The target is a DUF469 family protein from Methylophilaceae: MEMSKSRSRRLRKKLHLDEFRELGFRLTLSWPRHPDEDTQDMLMEAWLDEVILPRRLAYAGWIDGGLIYRAYRGSADQADRQAVSAWWQQRDAGCLVVLSELVDIWHS

The starting nanobody, numbered sequentially along its chain, is: EVQLVESGGGLVQTGDSLRLSCAASGSSGNIALMAWFRQAPGKQRELVARVDFLGIAAYADFAKVRFTISRDTAKQTVYLQMSSLRPEDTAVYYCAVIFGLSPYWGQGTQVTVSS

A model of the two together, with the target as the first chain:
Amino acid sequence: MEMSKSRSRRLRKKLHLDEFRELGFRLTLSWPRHPDEDTQDMLMEAWLDEVILPRRLAYAGWIDGGLIYRAYRGSADQADRQAVSAWWQQRDAGCLVVLSELVDIWHS
Amino acid sequence: EVQLVESGGGLVQTGDSLRLSCAASGSSGNIALMAWFRQAPGKQRELVARVDFLGIAAYADFAKVRFTISRDTAKQTVYLQMSSLRPEDTAVYYCAVIFGLSPYWGQGTQVTVSS
């Protein structure tokens, strides 16, 4: 009789704990030829300032790609992936831009 | 290949403090994240805390008040300062790092907190 309520509470708590897994995603930038050093600095600074930092994300990588994850506790989400993709597409920087699916950054 | 060596585990009493260390060797570049996980018998491995290359830390709810993570980038070493230990903190504690977009794991160090 009480099993239904007890099971529901445990299921909700378990699903809540699963939401605390740290999801991130990977960016890959494939260049026919790397930009020069000044252009690399400009591009990296611009997208960090315009997308990553305002969204409380962090990026570990440089001009060829890297890992994107939440700077604070939590997970990146699809809106974050879309924002990163949109920035690079709009920039038309001369590279192929590939984003991974959301993955558990510790158990991929 | 990155190798991780944990130390500092042991048997302590409820209320005690303990400091875990984990040194990463074999990396020639930046480690994006360093973290501590724990696994109690019969339970899933769970994040305790992590700290990124900018020094920003994130903690599990149970660890927010009692535990502090820190890293020494020059030594490629991560620490976990644990205070006010409880029997529920008994677990194998694992060091983990993200290097080259991949996770690497230590073998773990046992922490046992007696009543």

All structures and binding effects described here are computed predictions, not measurements.

Is L33I worth making, where the binder's Leu33 in CDR1 rests against target Tyr69 and Trp106? Probably, yes: a gain in binding is predicted, and this mutant becomes the current lead. Ile33 keeps both partners, although binder Arg50 loses a hydrogen bond to the backbone of target Ala71. Branching closer to the backbone may fit the two rings better.

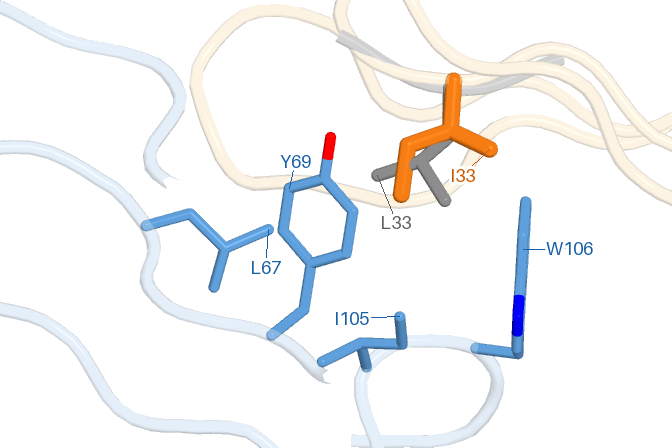
L33I beside target Leu67, Tyr69, Ile105 and Trp106, with the old side chain gray, the new one orange and target residues blue. In every panel, a dashed line is a polar contact in that particular model; a bond that most other predictions lack is treated as absent in the text.

Briefly, what do A58N and L101V do, when Ala58 touches target Tyr72 and Arg73, and Leu101 meets target Arg26, Gly66 and Leu67? They improve predicted binding, and both are kept. Asn58 stays against Tyr72 and hydrogen-bonds to the target backbone at Ala71 and Arg73. Val101 keeps its neighbours but loses a backbone hydrogen bond to Arg26. The new bonds may outweigh that loss, though neither replacement is tested alone.

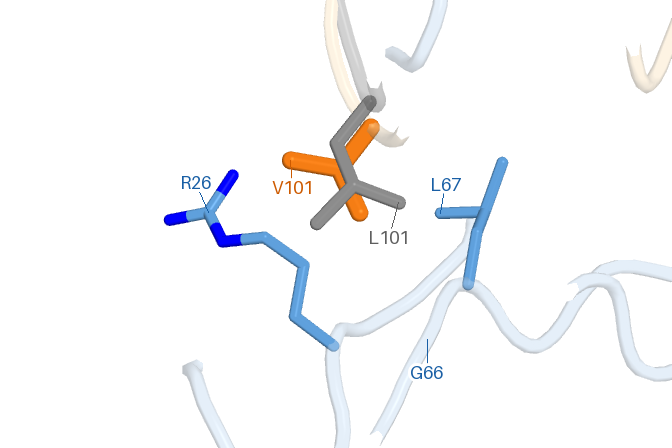
L101V with target Arg26, Gly66 and Leu67.

What follows from R50E, F53Y, I56V and V97I? Arg50 forms a salt bridge with target Glu22, Phe53 lies on target Tyr59 and Ala60, Ile56 meets target Ala71 and Tyr72, and Val97 grazes target Trp106. Predicted binding is greatly impaired, and the current lead stays. No reliable bound arrangement emerges, but placing a negative charge beside Glu22 is a plausible cause.

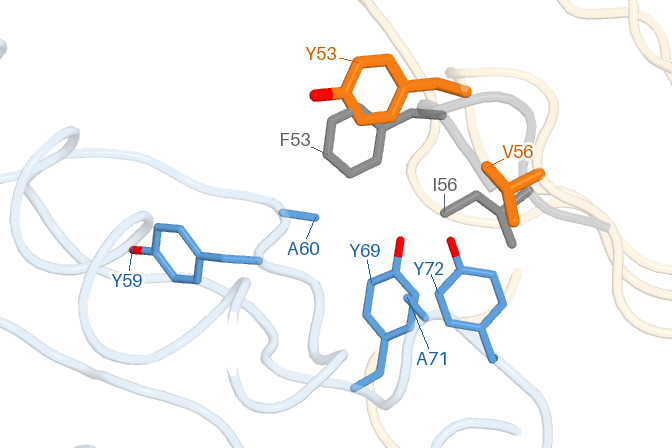
F53Y and I56V, overlaid on the earlier design's pose, with target Tyr59, Ala60, Ala71 and Tyr72.

Does L54I, at a CDR2 position with no lasting target contact, impair binding? Yes, binding is predicted to weaken, so Leu54 stays. Ile54 finds no steady partner either, and the contacts do not explain the result.

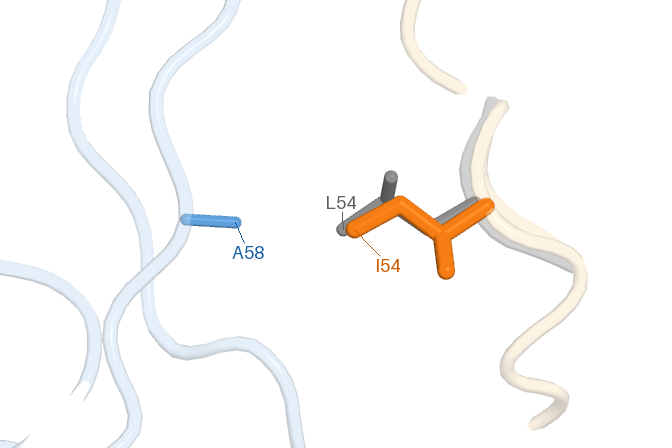
L54I with target Ala58.

Is it worth making F53N, replacing the CDR2 ring that lies on target Tyr59 and Ala60? Probably not; binding is predicted to fall steeply, and Phe53 stays. The mutant cannot be placed on the target with confidence. A small polar amide probably cannot stand in for a broad nonpolar ring.

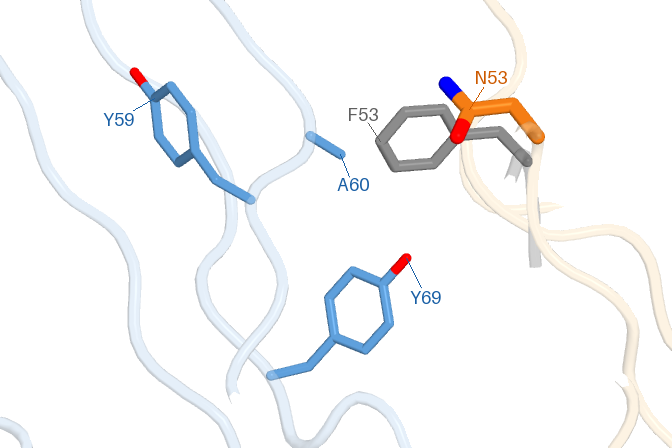
F53N with target Tyr59, Ala60 and Tyr69.

In short, how do D52R and Y59G affect binding, given that Asp52 hydrogen-bonds to target Tyr69 and the binder's own Tyr59 brushes target Arg73? They severely impair it in the prediction, and both are dropped. The bound geometry is uncertain. A long, positive arginine may disrupt the Tyr69 contact, while glycine may loosen the binder's backbone.

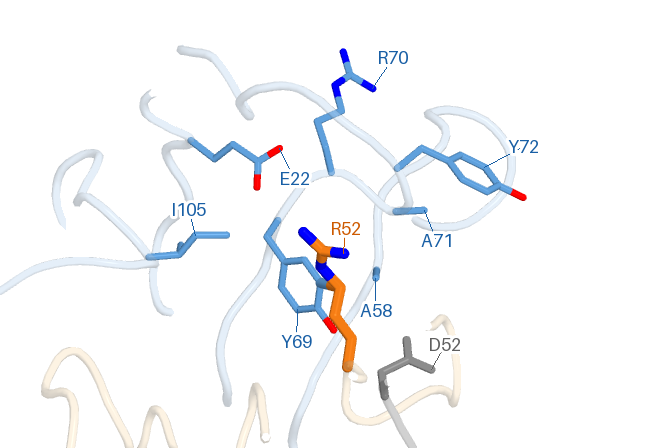
D52R with target Glu22, Tyr69, Arg70, Ala71 and Tyr72.

How would you characterise F53L, which swaps the ring against target Tyr59 and Ala60 for an aliphatic side chain? Predicted binding is much weaker, so the current lead stands. Leu53 has no persistent contact with the target, suggesting that hydrophobicity is insufficient without the ring's reach and flat face.

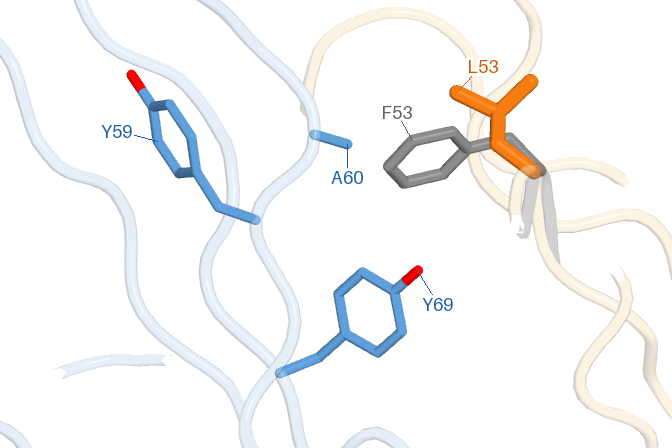
F53L with target Tyr59, Ala60 and Tyr69.

Do R50Y, N58D, G100L and P103V impair binding? Arg50 pairs with target Glu22 and bonds to the backbone of target Arg70, Asn58 bonds to the target backbone nearby, Gly100 skims target Leu67, and Pro103 rests on target Trp106. Yes, a large loss is predicted, and none is kept. With no dependable model of the complex, the cause is open, though tyrosine cannot replace the Arg50 salt bridge.

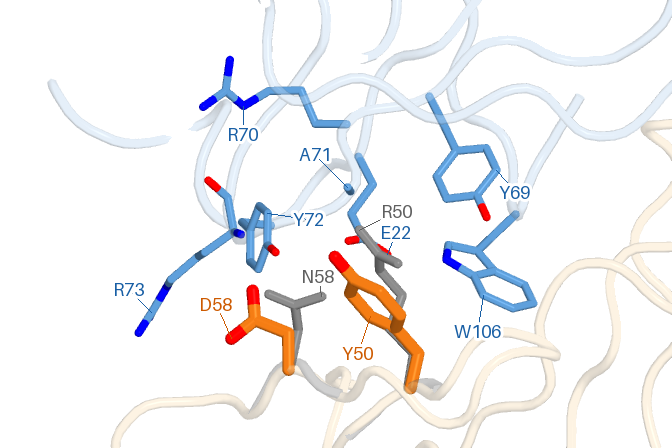
R50Y and N58D, overlaid on the earlier design's pose, with target Glu22, Arg70, Ala71, Tyr72 and Arg73.

Are N58I and Y59E worthwhile, where Asn58 bonds to the backbone of target Ala71 and Arg73, and binder Tyr59 only brushes that arginine? Probably, yes: stronger binding is predicted, and both join the current lead. Ile58 gives up the hydrogen bonds but still lies against target Tyr72, while Glu59 bonds to Arg73 through its own backbone. Nonpolar packing and a negative charge near the arginine may both help, although no salt bridge to it appears.

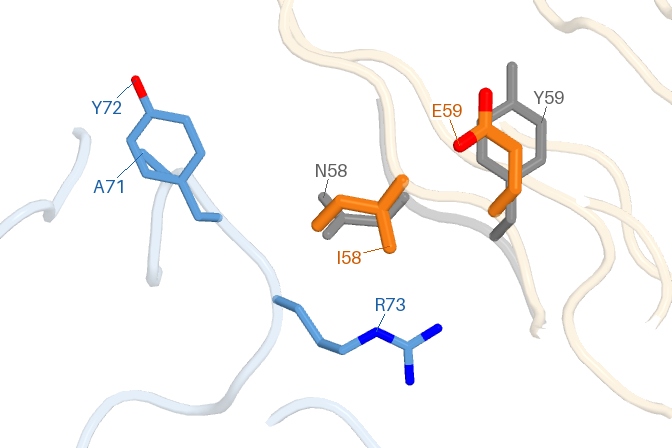
N58I and Y59E with target Ala71, Tyr72 and Arg73.

Briefly, what about A32I, G100Q, V101Y and P103A? Ala32 grazes target Ala60 and Tyr69, Gly100 skims target Leu67, Val101 meets target Arg26, Gly66 and Leu67, and Pro103 sits on target Trp106. Predicted binding improves, and all four are carried forward. Ile32 now packs against Ala60, Leu67 and Tyr69, and Tyr101 keeps valine's partners while adding a hydrogen bond to the Gly66 backbone. Gln100 and Ala103 touch what their predecessors did. Fuller coverage of the target's strands by residues 32 and 101 is a likely reason, but their contributions cannot be separated.

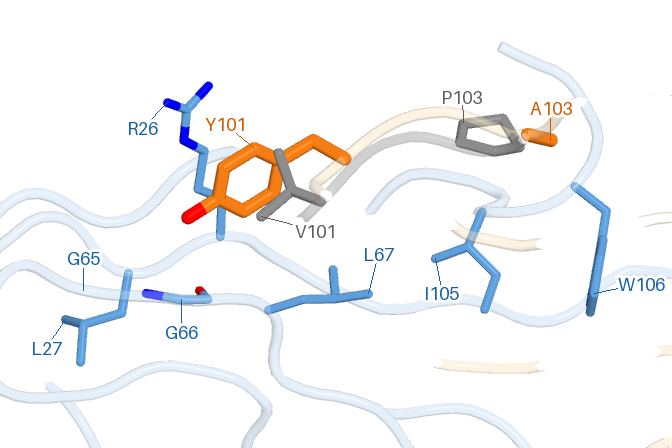
V101Y and P103A with target Arg26, Gly66, Leu67 and Trp106.

What is the outcome of I33L, F53Y, Q100G and Y101L? Ile33 touches target Tyr69 and Trp106, Phe53 covers target Tyr59 and Ala60, Gln100 brushes target Leu67, and Tyr101 bonds to target Gly66. Modelled binding is far weaker, and the mutant is set aside. Leu33 keeps its partners, but Gly100 has no steady contact and Leu101 loses Gly66. Tyr53 trades packing against target Tyr59 for a hydrogen bond to its backbone, which may be poor compensation for these losses.

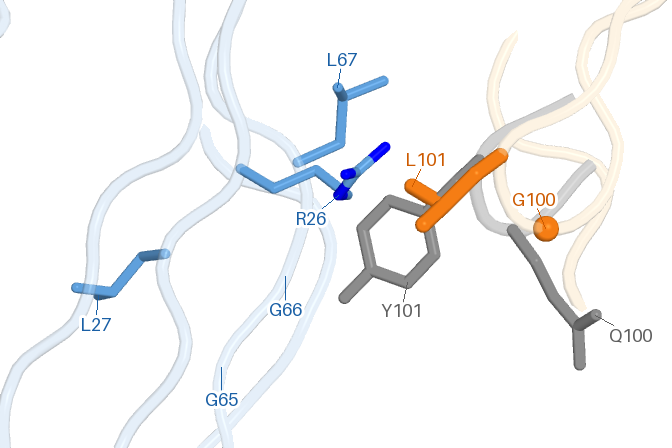
Y101L and Q100G with target Arg26, Gly66 and Leu67.

Is binding impaired by S28T, I32A, I58A and Y101L? Ser28 has no regular partner, Ile32 covers target Ala60, Leu67 and Tyr69, Ile58 meets target Tyr72, and Tyr101 spans target Arg26, Gly66 and Leu67. Yes, predicted binding drops sharply, leaving the current lead unchanged. Ala32 hardly reaches the target, and Leu101 loses Arg26 and the Gly66 hydrogen bond. Ala58 touches target Tyr72 and Arg73, and binder Arg50 gains contacts, but the framework loses target Glu19 and Phe20. The smaller side chains may let the binder settle differently.

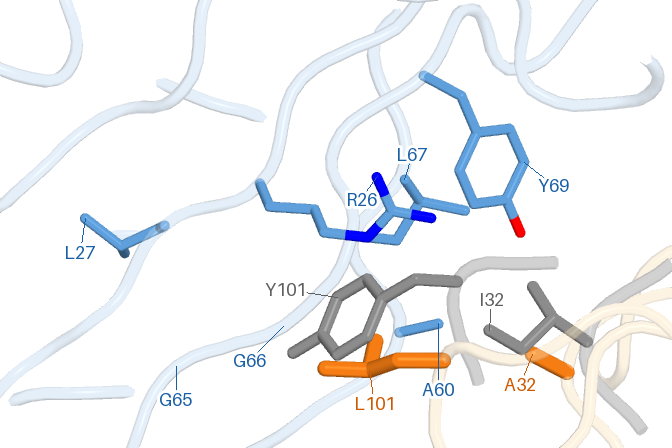
Y101L and I32A with target Arg26, Ala60, Gly66, Leu67 and Tyr69.

Would I58A, E59Y, F99Y and Y101L pay off? Ile58 lies against target Tyr72, Glu59 and Tyr101 bond to target Arg73 and Gly66 respectively, and Phe99 has no stable contact. Probably not; binding is expected to fall, and none is adopted. Ala58 still reaches Tyr72 and Tyr99 remains unengaged, but the hydrogen bonds from binder positions 59 and 101 disappear, which may account for the decline.

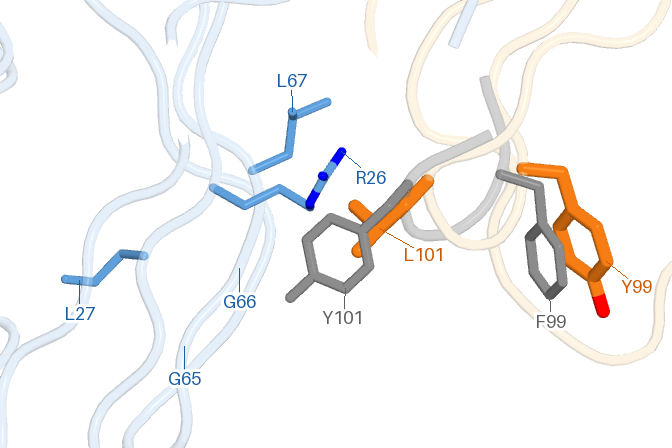
Y101L and F99Y with target Arg26, Gly66 and Leu67.

In brief, what do I32L and F53R do, where Ile32 covers target Ala60, Leu67 and Tyr69, and Phe53 meets target Tyr59 and Ala60? They greatly weaken predicted binding, and both are discarded. No trustworthy pose is found. A charge may be costly where the nonpolar ring sat, and leucine's different branching could add to the problem.

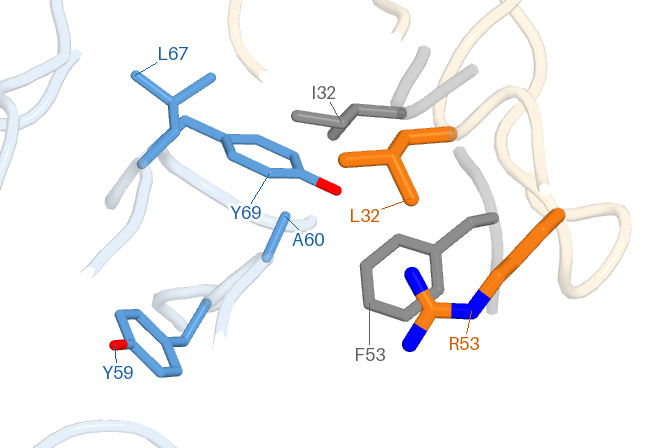
I32L and F53R with target Tyr59, Ala60, Leu67 and Tyr69.

How does binding fare with F53V, which puts a short, branched side chain in place of the ring on target Tyr59 and Ala60? It is predicted to be much poorer, so Phe53 remains. Val53 makes only a glancing contact with target Tyr69 and seems too short to reach the ring's partners.

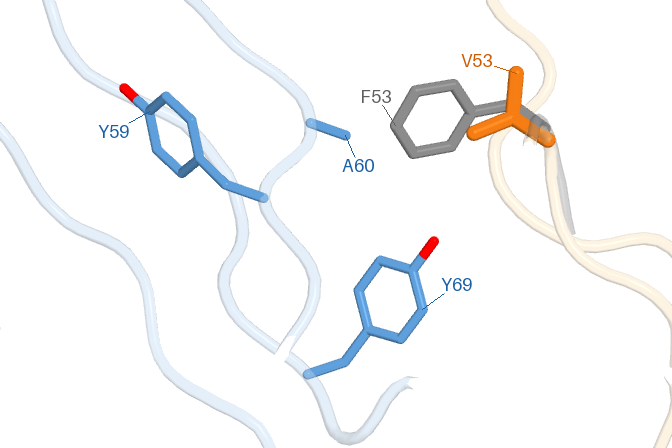
F53V with target Tyr59, Ala60 and Tyr69.

Do I32A, I33L, I58A and Q100R weaken binding? Ile32 and Ile33 share target Tyr69, Ile58 touches target Tyr72, and Gln100 grazes target Leu67. Yes, the computed loss is large, and the current lead is retained. The mutant's placement is too uncertain to assign contacts, but shrinking or reshaping three isoleucines probably removes useful nonpolar packing.

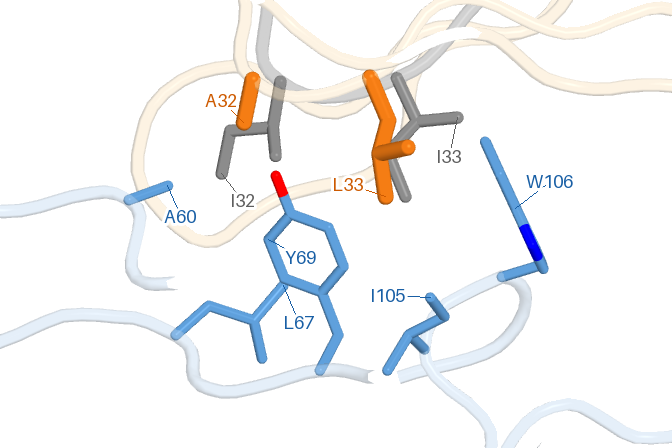
I33L and I32A with target Ala60, Leu67, Tyr69 and Trp106.

Is A35F worth it, given that the binder's Ala35 sits against target Trp106? Probably not; a steep fall in binding is predicted, and alanine stays. No convincing complex is modelled. Trp106 is already surrounded by binder side chains, so a phenyl ring probably crowds the space it needs.

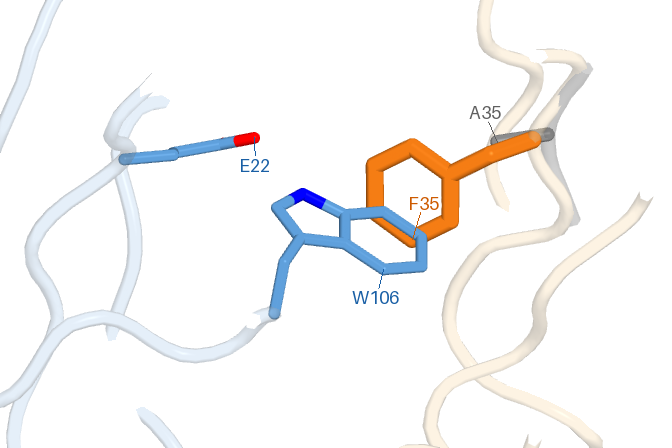
A35F, overlaid on the earlier design's pose, with target Glu22 and Trp106.

Put briefly, how do S28T, E59Y, Q100R and Y101L affect binding? Ser28 has no steady partner, Glu59 bonds to target Arg73, Gln100 skims target Leu67, and Tyr101 bonds to target Gly66. They lower predicted binding and are not kept. Thr28 and Arg100 make no lasting contact, binder Tyr59 only grazes Arg73, and Leu101 loses Gly66. The missing hydrogen bonds are again a plausible explanation.

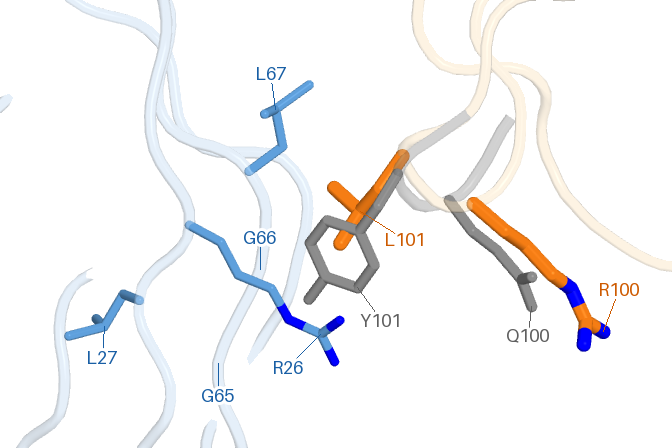
Y101L and Q100R with target Arg26, Gly66 and Leu67.

Does F53W, enlarging the ring on target Tyr59 and Ala60, impair binding? Yes, predicted binding falls, though less than with asparagine, leucine or valine, and Phe53 is kept. Trp53 holds on to Ala60 and hydrogen-bonds to target Tyr69, but loses Tyr59. An aromatic ring seems to preserve part of the fit, with phenylalanine the better shape.

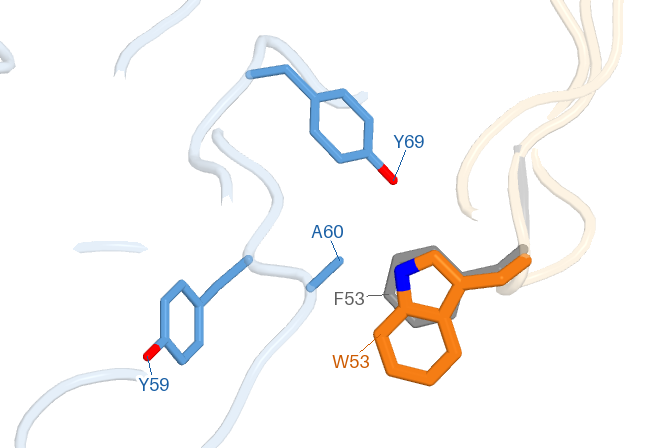
F53W with target Tyr59, Ala60 and Tyr69.

The best design overall carries A32I, L33I, A58I, Y59E, G100Q, L101Y and P103A. It is predicted to bind far better than the start, and its interface is modelled with confidence.

Its sequence is: EVQLVESGGGLVQTGDSLRLSCAASGSSGNIIIMAWFRQAPGKQRELVARVDFLGIAIEADFAKVRFTISRDTAKQTVYLQMSSLRPEDTAVYYCAVIFQYSAYWGQGTQVTVSS

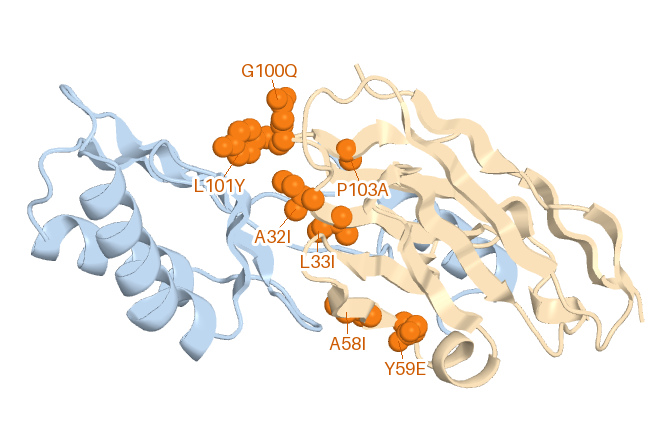
The whole final complex, with the target pale blue, the binder pale orange and side chains that differ from the start as orange spheres.

For this target, the predictions favor a nonpolar enclosure around its Trp106, built from binder Ile33, Ala35, Phe37, Ala96, Ile98, Ala103 and Trp105. Single replacements support isoleucine over leucine at 33 and alanine over phenylalanine at 35. On the target's strands, they favor binder Phe53 against Tyr59 and Ala60, binder Ile32 across Ala60, Leu67 and Tyr69, and binder Tyr101 reaching the Gly66 backbone. Binder Ile58 and Glu59 suit the target loop at Tyr72 and Arg73. The evidence for positions 32, 58, 59 and 101 comes only from combined replacements, as does the case for keeping binder Arg50 paired with target Glu22 and binder Asp52 bonded to target Tyr69.

In the binder, the predictions argue against bulk at 35, isoleucine at 54 and every tested alternative to Phe53. They also disfavor combinations that shrink Ile32, exchange Tyr101 for leucine, or give up the polar anchors Arg50 and Asp52.